Redesigning a minibinder interface

The target is a Topo IA-type catalytic domain-containing protein from Burkholderia ubonensis.

Target sequence: MCNSEPRLAHTLFSIQREAAVRFRYDPAATLADLHVLYERGLVSYPRTECGYLPDDQFKAAGKLVKALRGVVRVEGAQSFTVNHKFKGPAWNDARVYEHHGISPTPAGTLALVGLSDAQVNLYLLVCEAFLKLFEAPPS

Starting binder sequence: SEASEELFDRAAKKIFRAFLALALLLAAEDEDKAEEIGSRYEEFVEKVKDESSIETLRRFLRSILKKVSGYNSPVVKAVKEFLRELLEELKEEE

All structures and binding outcomes here are computational predictions, not measurements.

The first mutant changes binder Glu31 to Asp, which is predicted to impair binding relative to the template, the best design so far and initially the starting sequence. Glu31, in helix 2, forms a salt bridge with target Lys66. Asp keeps the charge but lies against target Lys63 instead, probably because it is too short to maintain the bridge.

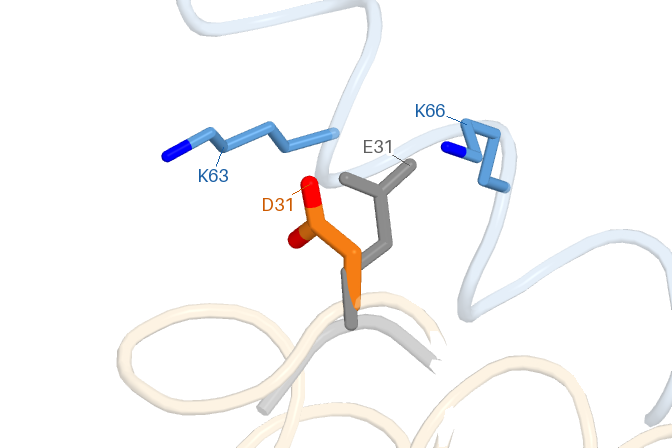
Glu31 to Asp, with the old side chain gray, the new one orange, and target Lys63 and Lys66 blue. Throughout, dashed lines are the polar contacts of just the one model drawn; the text counts only contacts that most of the models share.

With Glu42 changed to Ser, predicted binding deteriorates. Both side chains, in helix 2, only graze target Gly70, so the contacts do not explain the result.

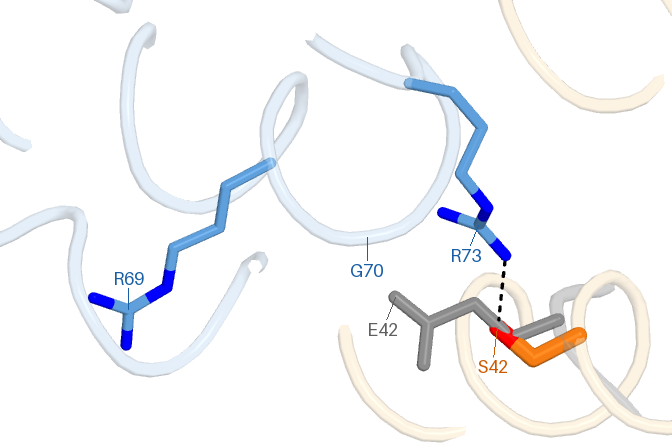
Glu42 to Ser, near target Arg69, Gly70 and Arg73.

For Phe16 to Asp, the computed outcome is a large loss. From helix 1, the Phe ring rests on target Val120 and Leu124, whereas Asp finds no lasting partner. A small, charged group is presumably a poor cover for this hydrophobic patch.

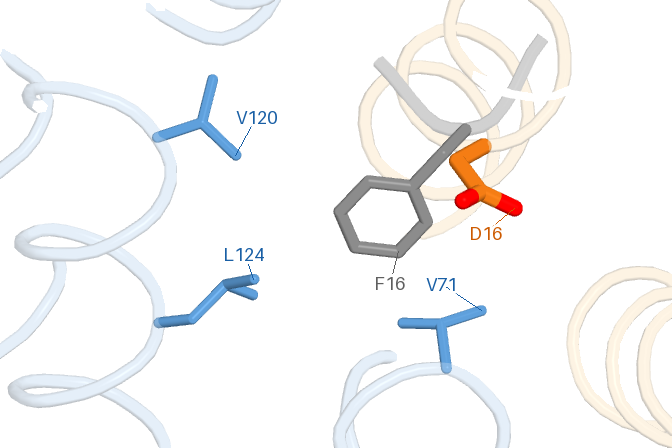
Phe16 to Asp, with target Val71, Val120 and Leu124.

Changing Phe19 to Gln appears to weaken binding in the model. This helix 1 ring sits against target Val71, which the polar Gln hardly reaches. A new contact between binder Phe82 and target Val113 seems not to compensate.

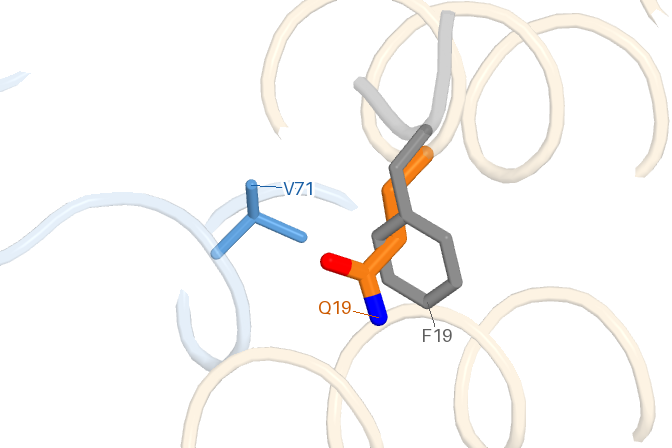
Phe19 to Gln, beside target Val71.

When Phe16 to Arg, Ala18 to Val and Val79 to Asp are combined, predicted binding falls sharply, and the binder cannot be placed reliably. Ala18 in helix 1 and Val79 in helix 4 only skim the target in the template. Losing the Phe16 ring is therefore a plausible cause, though the changes are not separated.

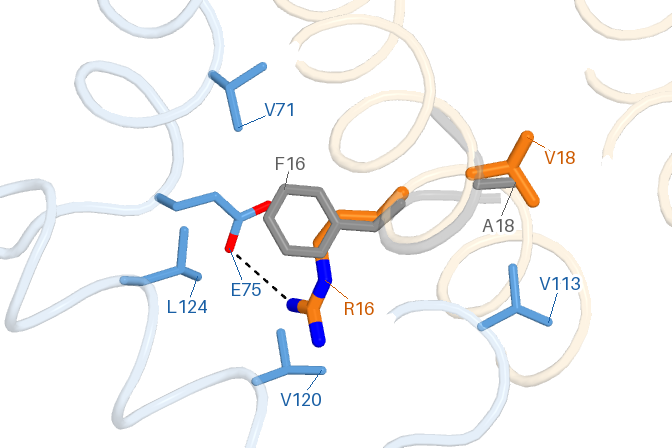
Phe16 to Arg and Ala18 to Val, with target Val71, Val113, Val120 and Leu124.

The modeled result of Leu20 to Phe is a large loss. Leu20, in helix 1, nestles among target Val71, Leu112 and Tyr123. The mutant yields no dependable complex, suggesting that a rigid ring is too bulky here despite being hydrophobic.

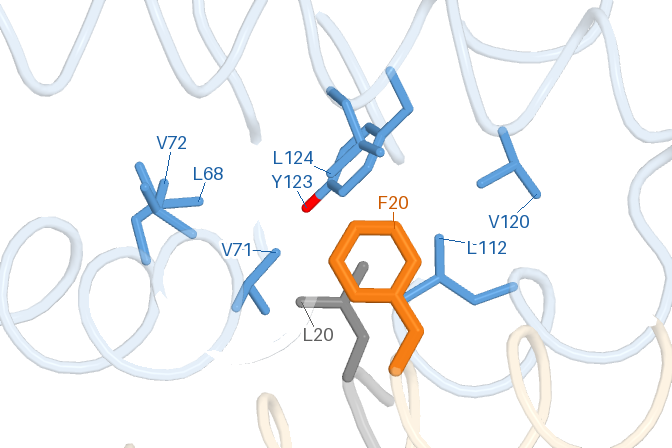
Leu20 to Phe, among target Val71, Leu112, Tyr123 and their neighbors.

The next mutant carries Arg17 to Trp, Ala21 to Thr and Ala78 to Tyr, and is predicted to bind far worse. Arg17 lies across target Val113 and Val120, hydrogen bonds to the backbone of target Leu115 and pairs with target Asp117. Ala21 meets target Thr109 and Leu112, and Ala78 meets target Leu110. Larger side chains may crowd these sites, but the mutant's placement is too uncertain to tell.

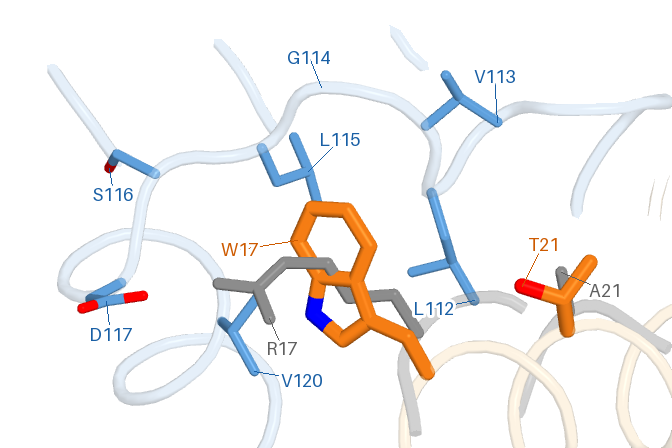
Arg17 to Trp and Ala21 to Thr, with target Leu112 through Asp117 and Val120.

With Leu20 changed to Ser, computed binding deteriorates greatly, and no reliable arrangement emerges. Small, polar Ser probably leaves the space between target Val71, Leu112 and Tyr123 unfilled. Taken with the Phe mutant, this implies that both size and hydrophobicity matter.

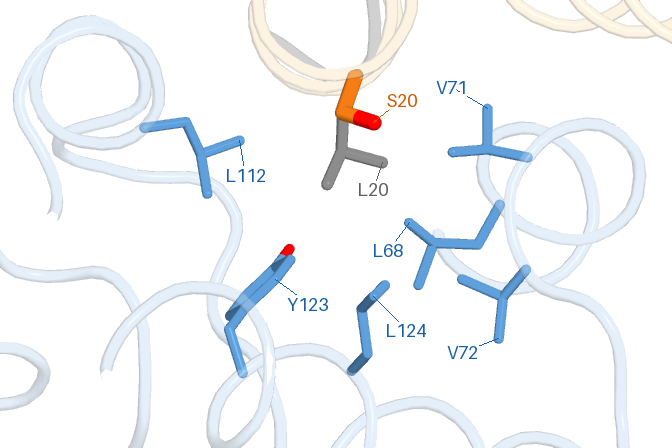
Leu20 to Ser, with target Val71, Leu112, Tyr123 and nearby residues.

For Ala21 to Leu, Leu24 to Ala and Glu31 to Arg together, the prediction is a large loss, with no trustworthy structure. Any of them could contribute. Leu21 adds bulk near target Thr109 and Leu112, Ala24 has less reach toward target Ala67, Leu68 and Thr109, and Arg31 brings a like charge toward target Lys66.

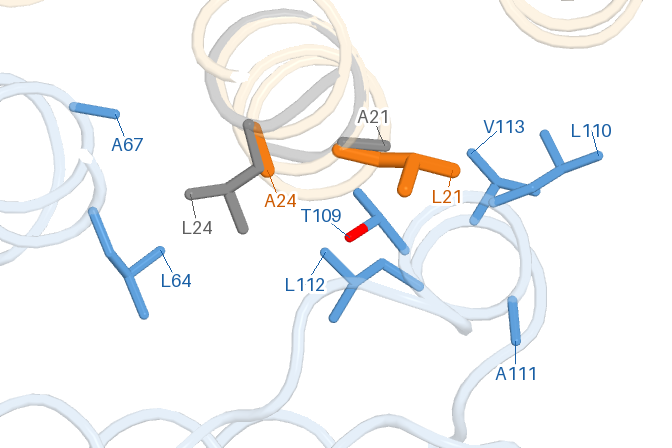
Leu24 to Ala and Ala21 to Leu, overlaid on the template's pose, with target Leu64, Ala67, Thr109 and Leu112.

Changing Leu24 to Ile appears to enhance binding in the model. This helix 1 position keeps its contacts with target Leu68 and Thr109 and trades target Ala67 for Leu64, while binder Glu31 gains contact with target Lys63. Ile is the same size as Leu but branches nearer the backbone, a shape that may fit this surface better. The mutant becomes the template.

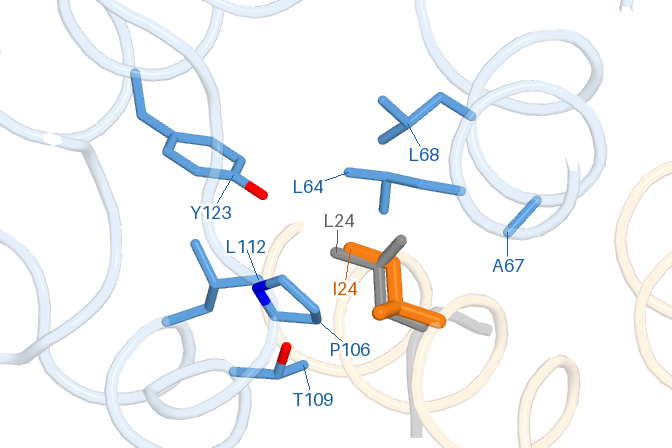
Leu24 to Ile, with target Leu64, Ala67, Leu68 and Thr109.

With Phe16 changed to Val, predicted binding drops far below that of the new template, and the binder's position becomes uncertain. Val is hydrophobic, but probably too short to span target Val71, Val120 and Leu124 as the ring does in this template.

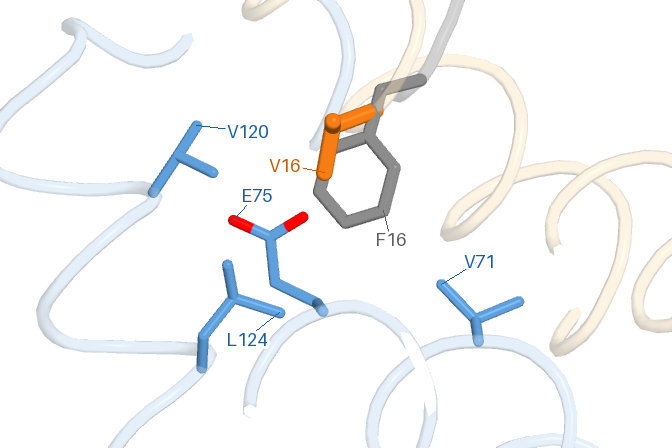
Phe16 to Val, with target Val71, Glu75, Val120 and Leu124.

The computed outcome of Glu35 to Phe is a large loss. Glu35, in helix 2, makes a salt bridge with target Arg69, while Phe holds no consistent contact. The change seems to give up a charge pair without any packing in return.

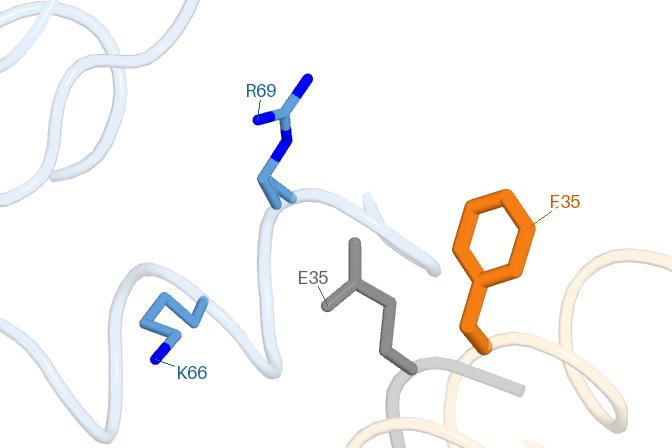
Glu35 to Phe, near target Lys66 and Arg69.

A mutant combining Phe16 to Arg, Arg17 to Lys and Ala27 to Ile is predicted to bind far worse. Arg16 retains only target Leu124, and binder Phe19 loses target Val71. Lys17 keeps target Val120 and the backbone hydrogen bond but gives up target Val113 and Asp117. Ile27 settles against target Lys63 and Ala67, apparently too little to offset these losses.

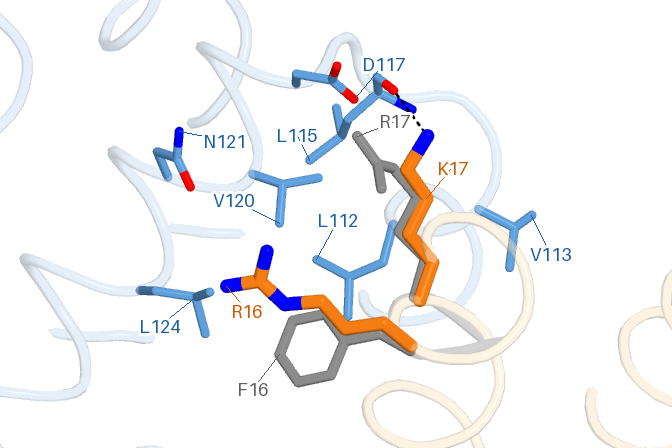
Arg17 to Lys and Phe16 to Arg, with target Val113, Leu115, Asp117, Val120 and Leu124.

When Lys13 to Gln, Phe16 to Leu and Glu42 to Asp are made together, modeled binding deteriorates sharply, leaving no credible complex. In the template, Lys13 forms a salt bridge with target Asp117, and Glu42 forms one with target Arg73. Neutralizing the first side chain, shortening the second and removing the Phe16 ring could each be costly.

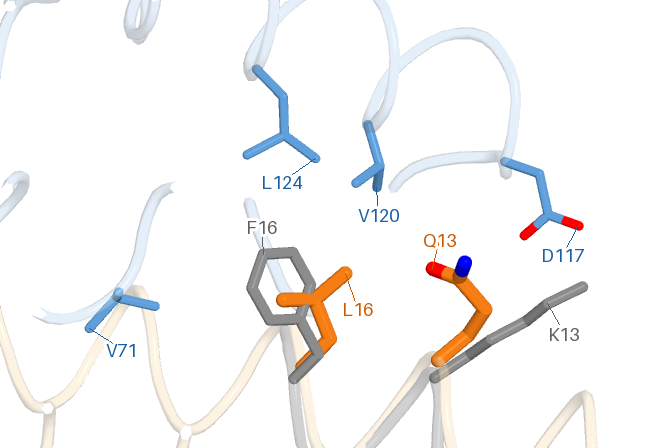
Phe16 to Leu and Lys13 to Gln, with target Val71, Asp117, Val120 and Leu124.

For Ala27 to Met, the predicted outcome is a gain. Ala27, in helix 1, scarcely reaches target Lys63 and Ala67. Met lies against both and against target Lys66, although binder Glu31 loses its contact with target Lys63. A long, flexible side chain probably suits the hydrocarbon stems of these lysines. Met27 joins Ile24 in the template.

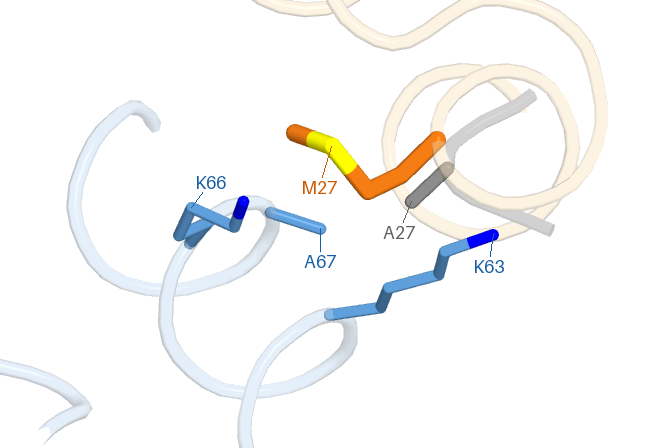
Ala27 to Met, with target Lys63, Lys66 and Ala67.

The next mutant combines Arg17 to Lys, Ala28 to Tyr and Gly38 to Met, and is predicted to bind better. Ala28 and Gly38 only brush the target, whereas Tyr28 meets target Lys63 and Pro106, and Met38, from helix 2, covers target Ala67, Gly70 and Val71. Lys17 keeps target Val113, Val120 and the hydrogen bond to Leu115, but loses its bonds to target Ser116 and Asp117. Binder Leu20 gains target Val72, while binder Ile24 loses target Leu68. The added packing may outweigh the losses, but no single change can be credited. All three enter the template.

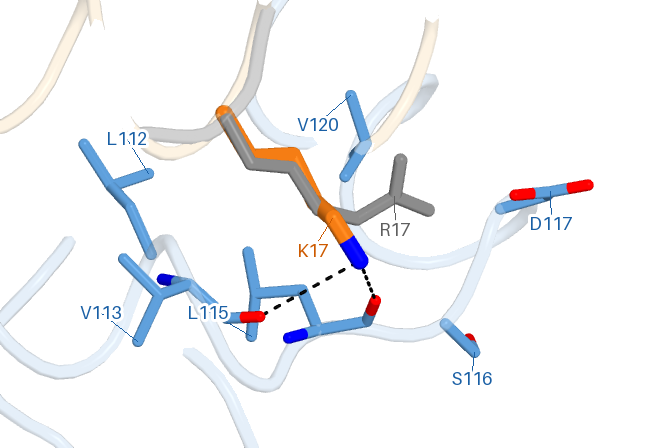
Arg17 to Lys, with target Val113, Leu115, Ser116, Asp117 and Val120.

With Phe16 to Tyr, Ala23 to Leu and Leu25 to Glu, all in helix 1, computed binding deteriorates. Tyr16 hydrogen bonds to the backbone of target Val71 but leaves target Val120, Leu23 rests on target Ala67, and Glu25 hydrogen bonds to target Thr109. Among other shifts, binder Ile24 and Met38 lose target Ala67. The new bonds may not repay the cost of burying polar groups and disturbing neighbors.

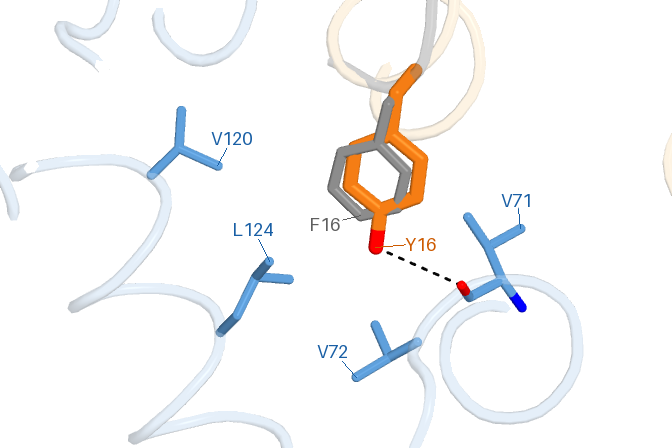
Phe16 to Tyr, with target Val71, Val72, Val120 and Leu124.

The best design overall carries Arg17 to Lys, Leu24 to Ile, Ala27 to Met, Ala28 to Tyr and Gly38 to Met. It is predicted to bind far better than the starting binder, and its interface is modeled with confidence.

Final binder sequence: SEASEELFDRAAKKIFKAFLALAILLMYEDEDKAEEIMSRYEEFVEKVKDESSIETLRRFLRSILKKVSGYNSPVVKAVKEFLRELLEELKEEE

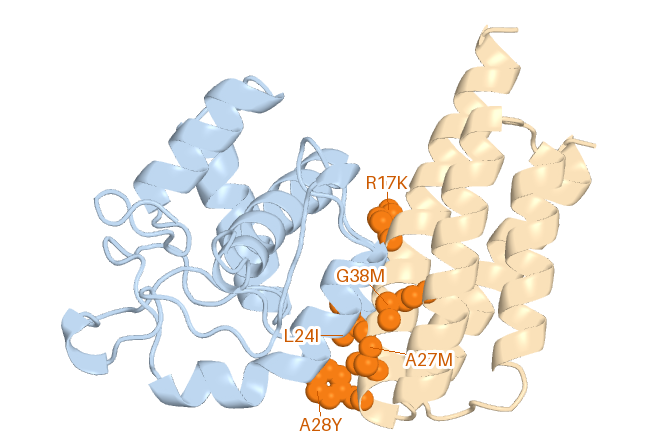
The final complex, with the target pale blue, the binder pale orange and the changed side chains as orange spheres.

Against this target, the predictions favor a closely fitted hydrophobic face on binder helix 1. Phe16 covers target Val71, Val120 and Leu124, Phe19 adds to the cover of target Val71, and Leu20 fits beside target Leu112 and Tyr123. Binder position 24 prefers Ile to Leu, and position 27 prefers the reach of Met to Ala. Binder Tyr28 and Met38 extend the interface, though they are supported only as a set with Lys17. Around this face, the favored design pairs binder Lys13 with target Asp117 and binder Glu31 with target Lys66, and keeps Glu at binder positions 35 and 42.

The predictions argue against removing the binder's rings at 16 and 19, making position 20 bulkier or small and polar, and shortening or neutralizing those helix 2 glutamates. Enlarging binder Ala21 or Ala78 also looks risky, although that evidence comes only from combined changes.